The target is a SpaA isopeptide-forming pilin-related protein from Prolixibacteraceae, or possibly one domain of it. The binder is a nanobody that sits against a patch of beta strands and neighbouring loops.

Target sequence: MKRFNLIAVLTLVLSIWSCTDEEYVKPAPQLQIAVISKYLTPIDGANVTLYNTENDLLMKTDPISTLQTDQAGQALFENLEEQRYFFYVEKDGLDNTSDVAATKNAIETGQRFEVVVKIATPIEY

Starting nanobody: QVQLVESGGGLVQAGGSLRLSCAASGSRSFIIFMGWYRQAPGKQRELVAAILSNDDIQYADSVKGRFTLSRDNAKNTVYLQMNSLKPEDTAVYYCNVLSGTQYWGQGTQVTVSS

Modelled complex:
Amino acid sequence: MKRFNLIAVLTLVLSIWSCTDEEYVKPAPQLQIAVISKYLTPIDGANVTLYNTENDLLMKTDPISTLQTDQAGQALFENLEEQRYFFYVEKDGLDNTSDVAATKNAIETGQRFEVVVKIATPIEY
Amino acid sequence: QVQLVESGGGLVQAGGSLRLSCAASGSRSFIIFMGWYRQAPGKQRELVAAILSNDDIQYADSVKGRFTLSRDNAKNTVYLQMNSLKPEDTAVYYCNVLSGTQYWGQGTQVTVSS
């Protein structure tokens, strides 16, 4: 008397590969700030603080974020909006009050905007 | 990686002129500045002239009015026009590029005879 074993029904769960064409999504705007001395040497460990508006920069209100520059004197801000940014850079009593403190234009999606900033003895308002 | 090609040095009489050239190739990084330093025997290396990414140009006081730095953006090349040369300008001139890190040329000798 032979018993037939039930054939194991291989339930192939079709993994529906969602082969969506990978939508090419441009990264959010990025801002790279290079900080140098008046002798054109990169400055490690400078504090770079971003602001949304010139008034917020002047008043030091509602900062977006602060990063420190690396050994190459650079800080990279990611996941930004398409707008102008304003920034305060300082280290050891030096700052950017005598130099550039804003992007020239609104920064754009899919691009890394790069700005060089020199720090020196602060100027008074 | 950045490669620097320097040219234009040599021997010249006082009051003469030379034009130095430095081409940067292989750079895909942000170039923060390009310029020239010099080092005379027994002295520390000093800045001569540099052009920053914002187009500002910085000169050493000792060369202002005599030296002119210019840039060809299409070639990533800087030129140093050196006029009214003096024996004090005798040095090895080094191209310098800051792009992620500092890059230095091998140097070109400038000799100004009196």
């Amino acid at each position: 008397m032979k018993r037939f074993n039930l054939i194991a029904v291989l339930t192939l769960v079709l993994s529906i590969w969602s082969c969506t064409d990978e939508e090419y999504v441009k990264p959010a705007p990025q801002l790279q700030i290079a900080v140098i001395s008046k002798y054109l040497t990169p400055i490690d460990g400078a504090n770079v603080t971003l602001y949304n508006t010139e008034n917020d920069l002047l008043m030091k209100t509602d900062p977006i974020s602060t990063l420190q520059t690396d050994q190459a004197g650079q800080a990279l801000f990611e996941n930004l909006e398409e707008q102008r940014y304003f920034f305060y850079v300082e280290k050891d009593g030096l700052d950017n009050t005598s130099d550039v403190a804003a992007t020239k234009n609104a920064i754009e999606t899919g691009q890394r905007f790069e700005v060089v900033v020199k720090i020196a003895t602060p100027i008074e308002y | 990686q950045v490669q620097l090609v320097e040219s234009g040095g040599g021997l010249v009489q006082a009051g003469g002129s030379l034009r130095l050239s430095c081409a940067a190739s292989g750079s895909r990084s942000f170039i923060i500045f390009m310029g020239w330093y010099r080092q005379a025997p027994g002295k520390q290396r000093e800045l001569v002239a540099a052009i920053l990414s914002n187009d500002d140009i910085q000169y050493a006081d000792s060369v202002k009015g005599r030296f002119t730095l210019s840039r060809d953006n299409a070639k990533n090349t800087v030129y140093l026009q050196m006029n009214s040369l003096k024996p004090e300008d005798t040095a090895v001139y080094y191209c310098n590029v800051l792009s992620g890190t500092q890059y230095w040329g091998q140097g070109t000798q400038v000799t100004v005879s009196s």

On the target, A34, I36, V115 and V116 bring hydrophobic surface to the strands, and a loop adds L40 and P42. The site also includes polar and charged residues such as D70, Q74, D99, E114 and K118. Numbering runs sequentially along each chain, without an antibody scheme, and every mutation is in the nanobody.

All structures and effects here come from a model's assessment of the interface, not from measurement.

## Round 1: G100P

G100, in CDR3, only grazes the target's A72 and Q74. Proline is predicted to be harmless. It rests against Q74 without a clear benefit, so the starting design stays.

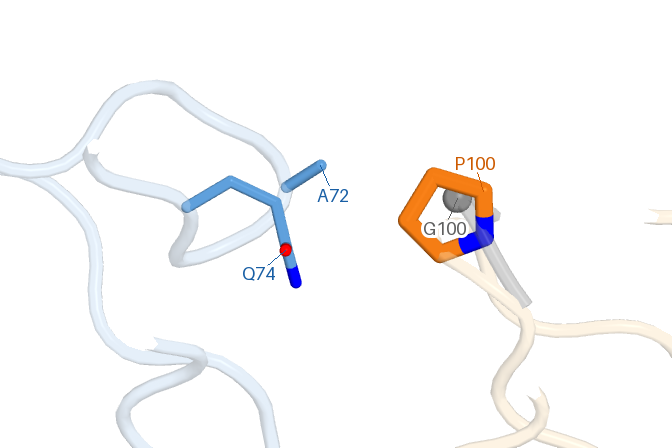
G100P near target A72 and Q74, with the old residue gray, the new one orange and target residues blue. In every panel, a dashed line is a polar contact in that particular model; only those that persist from model to model count as bonds in the text.

## Round 2: I32V

I32, in CDR1, lies against the target's A34 and V116. With valine, the nanobody is expected to be a stronger binder, and it becomes the best design so far. Valine keeps both contacts with one carbon fewer, which suggests that space here is tight.

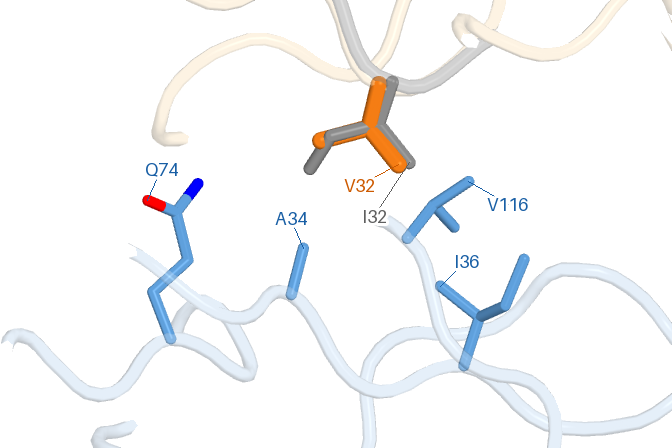
I32V with target A34, I36, Q74 and V116.

## Round 3: D56E

D56, in CDR2, has no consistent contact at this stage. Lengthening it to glutamate is predicted to be harmless, and the mutation is not kept. E56 forms a salt bridge with target K118 but also sits near the negative D99 of the target, so attraction and repulsion may cancel.

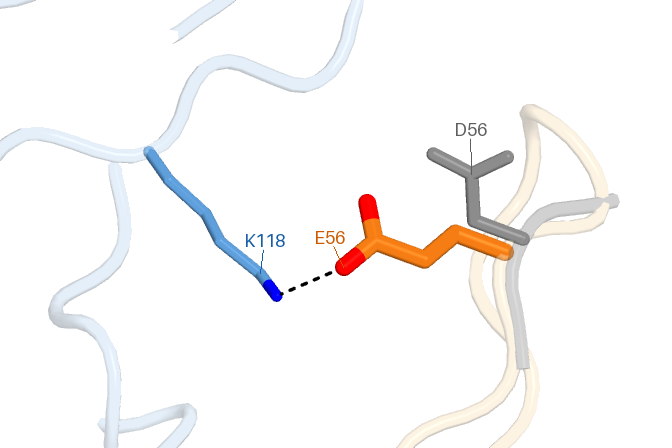
D56E with target K118.

## Round 4: F33L, L52F and Q102V

F33 leans on target L40, L52 meets target V116, and Q102 brushes target L40 and P42. The triple mutant is far less likely to bind, by the model, and is dropped. It has no reliable placement on the target, so contacts cannot identify the cause.

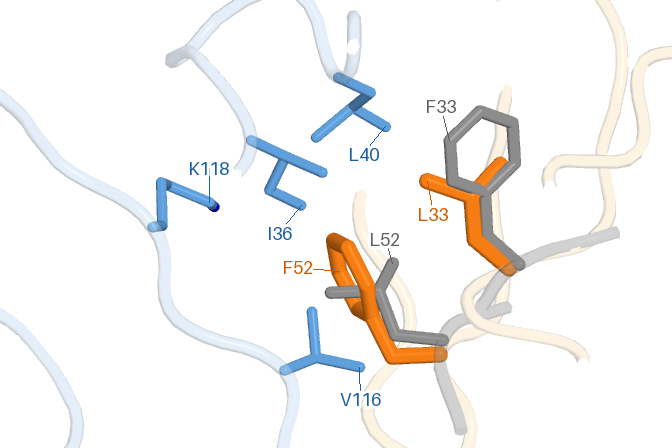
L52F and F33L with target I36, L40, V116 and K118.

## Round 5: F30R, F33S and Q58W

F30 covers the target's Q32, A34, E114 and V115. F33 and Q58 both touch target L40, and Q58 also hydrogen bonds to the target's K118 and K38 backbone.

Together, these mutations are predicted to be very harmful and are discarded. The model cannot settle on a complex, plausibly because aromatic packing and hydrogen bonds are disturbed at once.

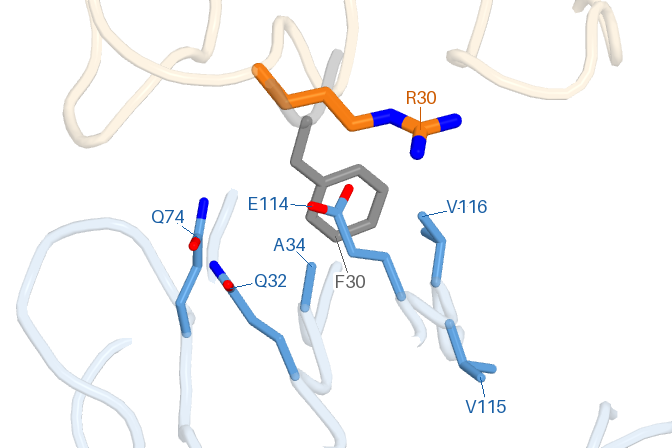
F30R with target Q32, A34, E114 and V115.

## Round 6: V32L

V32 nestles against the target's A34 and V116. The leucine variant is expected to be a much weaker binder, so valine stays. No convincing bound structure emerges. Valine and isoleucine both branch next to the backbone, whereas leucine branches farther out, so shape probably matters as well as size.

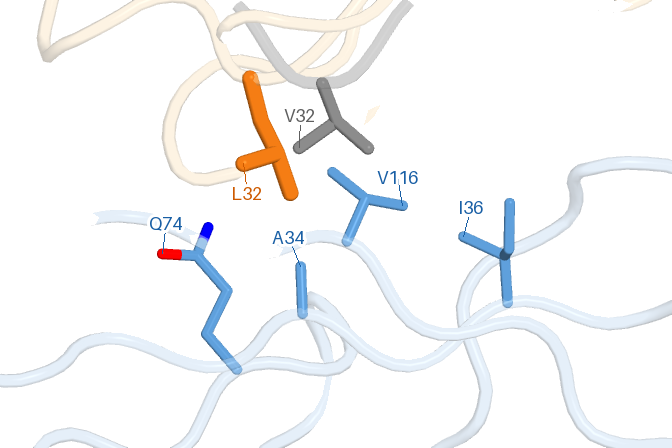
V32L with target A34, I36, Q74 and V116.

## Round 7: G100R and T101R

G100 skims the target's A72 and Q74, while T101 has no regular partner. With two arginines, the nanobody is far more likely to bind, by the model, and both are carried forward.

R100 forms a salt bridge with target D70, lies against A72 and hydrogen bonds to Q74. The nanobody's S99 backbone also gains a hydrogen bond to Q74. R101 makes no lasting contact, so R100 looks the likelier contributor, although neither mutation is tested alone.

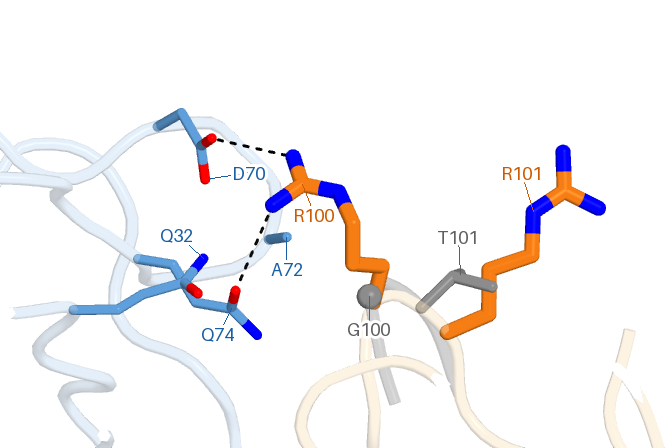
G100R and T101R with target Q32, D70, A72 and Q74.

## Round 8: R28L and S53A

R28 has no stable contact, and S53 just reaches target V116. The pair is predicted to be harmful and is set aside.

Neither position changes its own contacts, but others shift. The nanobody's L52 and N54 leave target V116, and F30 trades target V115 for V116. This rearrangement may cost more than the contacts gained elsewhere repay.

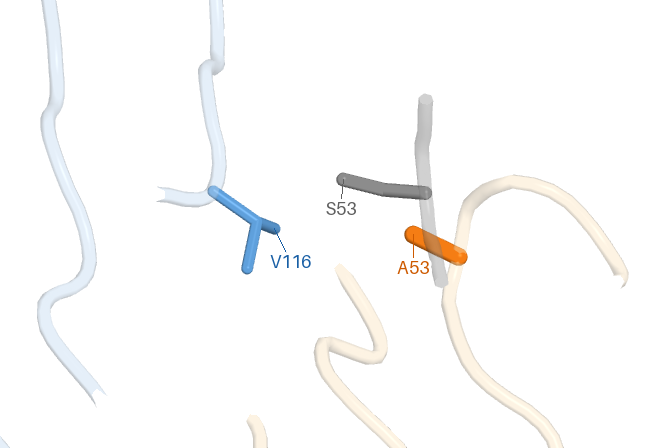
S53A with target V116.

## Round 9: F30I, S53N and R100T

F30 spans the target strands, S53 grazes target V116, and R100 engages target D70, A72 and Q74. This variant is expected to be a much weaker binder and is not kept. The model cannot place it confidently, perhaps because it loses both a broad ring and a salt bridge.

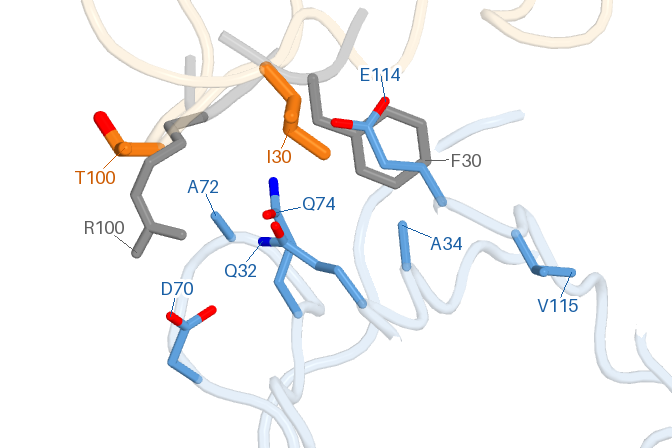
F30I and R100T with target Q32, A34, D70, A72, Q74, E114 and V115.

## Round 10: F30W

F30 rests on the target's Q32, A34, E114 and V115. Tryptophan is predicted to be harmless but no improvement, so phenylalanine remains. The larger ring keeps those contacts and adds target V116, while the nanobody's R100 loses its salt bridge and hydrogen bond. These changes may offset each other.

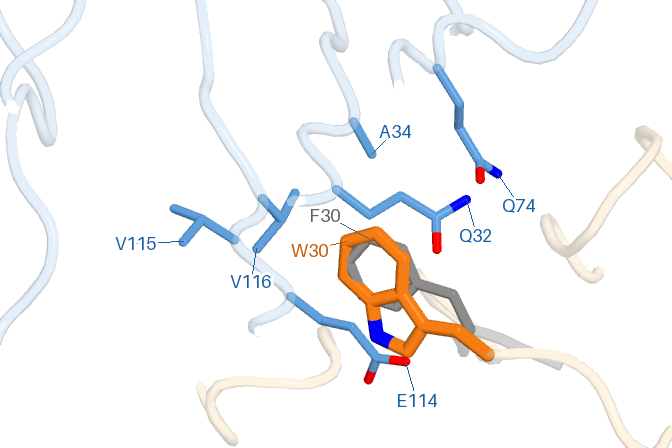
F30W with target Q32, A34, E114, V115 and V116.

## Round 11: Q58V

Q58 links the target's K38 backbone and K118 through hydrogen bonds while touching L40. With valine, the nanobody is far less likely to bind, by the model, and glutamine stays. Only a faint contact with K118 survives. The likely reason is that valine's short side chain cannot hydrogen bond.

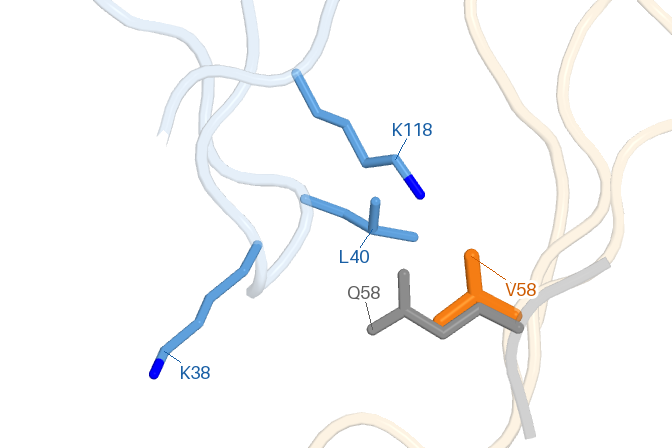
Q58V with target K38, L40 and K118.

## Round 12: F33N, S99E and R100M

F33 contacts target L40, the S99 backbone bonds to target Q74, and R100 reaches target D70, A72 and Q74. The combination is predicted to be very harmful and is dropped. There is no dependable structure to inspect, but removing a positive charge and adding a negative one may suit the region around D70 poorly.

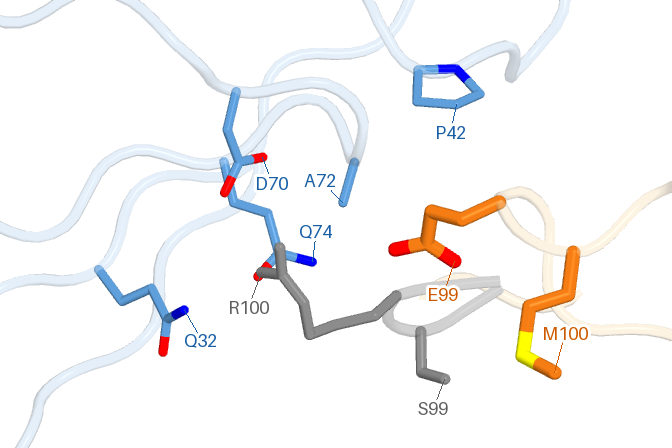
R100M and S99E, overlaid on the earlier design's pose, with target Q32, P42, D70, A72 and Q74.

## Round 13: F33A

The F33 ring sits against target L40. Cutting it back to alanine is predicted to be harmless, and the best design so far is unchanged.

A33 loses the contact, but the nanobody's L52 now reaches L40 and may compensate. Losing this ring is therefore unlikely to explain rounds 4, 5 and 12 by itself, though those use different replacements.

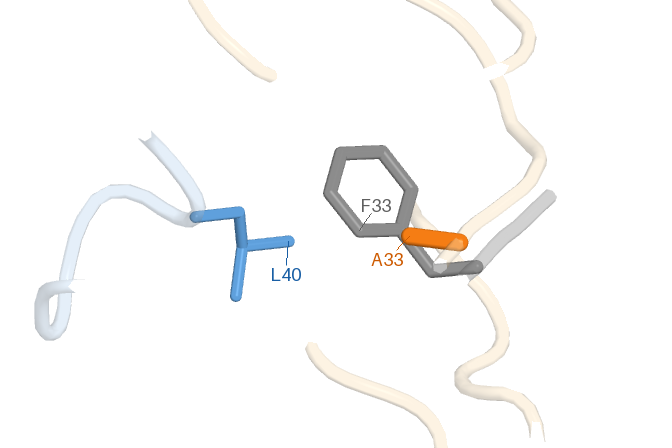
F33A with target L40.

## Round 14: Q58R

Q58 touches the target's L40 and bonds to its K38 backbone and K118. The arginine variant is expected to be a weaker binder and is discarded.

R58 keeps only the backbone hydrogen bond, which may explain why it costs less than valine. Unlike glutamine, an arginine side chain cannot accept a hydrogen bond from lysine.

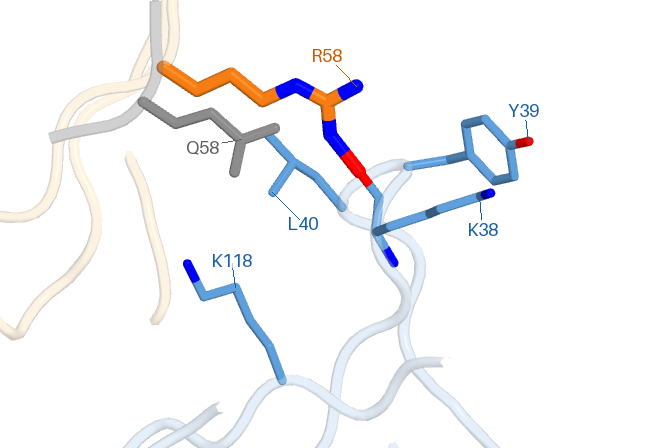
Q58R with target K38, Y39, L40 and K118.

## Round 15: S29G, S53A and S99M

S29 has no persistent contact, S53 brushes target V116, and S99 bonds through its backbone to target Q74. The trio is predicted to be helpful, giving a new best design so far.

G29 now grazes target E114, A53 and M99 keep the old contacts, and R100 loses its hydrogen bond to Q74. These contacts do not explain the gain. S53A also appears in round 8, so its own effect is unresolved.

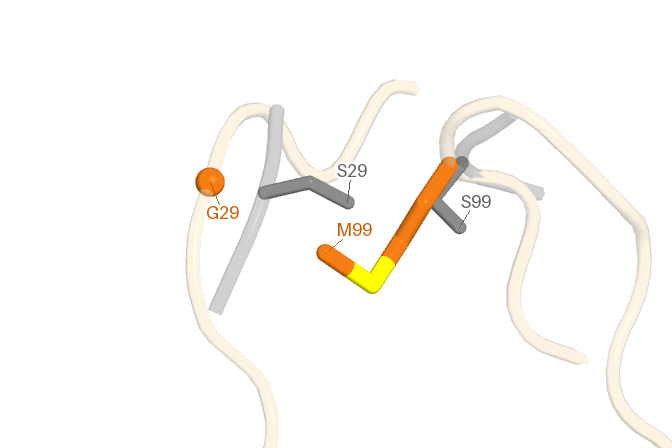
S99M and S29G, with no target residue close enough to draw.

## Round 16: F30Y

F30 lies across the target's Q32, A34, E114 and V115, and tyrosine adds a hydroxyl to its ring. The mutation is predicted to be very harmful and is not kept.

Y30 retains only target E114, and the nanobody's L52 and N54 lose their strand contacts. Since the larger tryptophan is tolerated, the hydroxyl's polarity or position is a likelier problem than bulk.

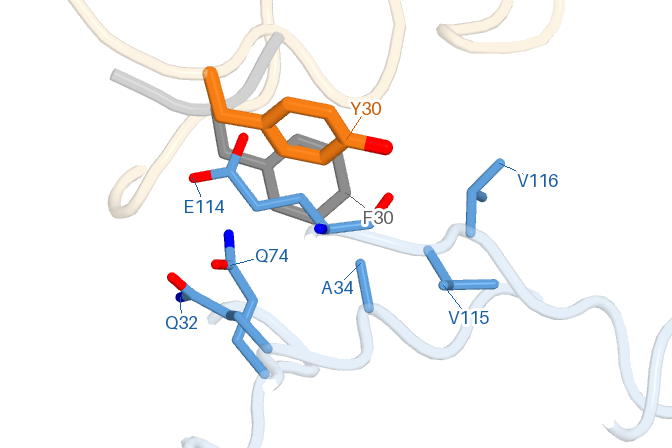
F30Y with target Q32, A34, E114, V115 and V116.

## What this target wants

The best design overall comes from round 15 and carries S29G, I32V, S53A, S99M, G100R and T101R. It is expected to be a much stronger binder than the starting nanobody, and its interface is modelled with confidence.

Final nanobody: QVQLVESGGGLVQAGGSLRLSCAASGSRGFIVFMGWYRQAPGKQRELVAAILANDDIQYADSVKGRFTLSRDNAKNTVYLQMNSLKPEDTAVYYCNVLMRRQYWGQGTQVTVSS

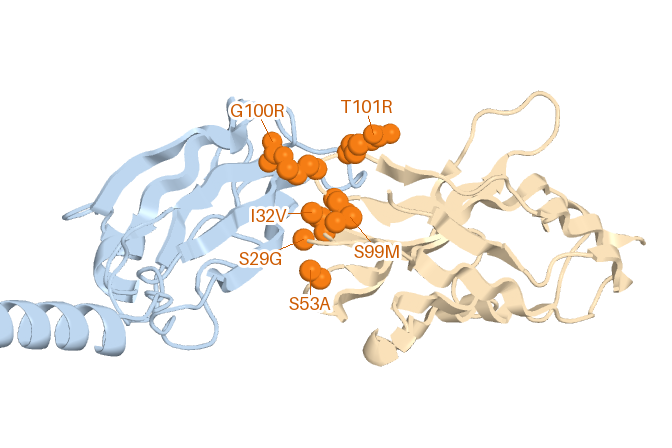
The final complex, with the target pale blue, the nanobody pale orange and the mutated side chains as orange spheres.

The predictions favor closely fitted hydrophobic groups over the target's A34, I36 and V116. On the nanobody, that means phenylalanine or tryptophan at position 30 and a compact valine at 32, with L52 alongside. They also favor glutamine at 58, which can hydrogen bond to both the target's K38 backbone and K118. In CDR3 they favor the arginine pair, with R100 reaching target D70.

The substitutions to avoid, by the model, are tyrosine at 30, leucine at 32, and valine or arginine at 58. Nanobody positions 33 and 56 look more forgiving, accepting alanine and glutamate respectively with little predicted change.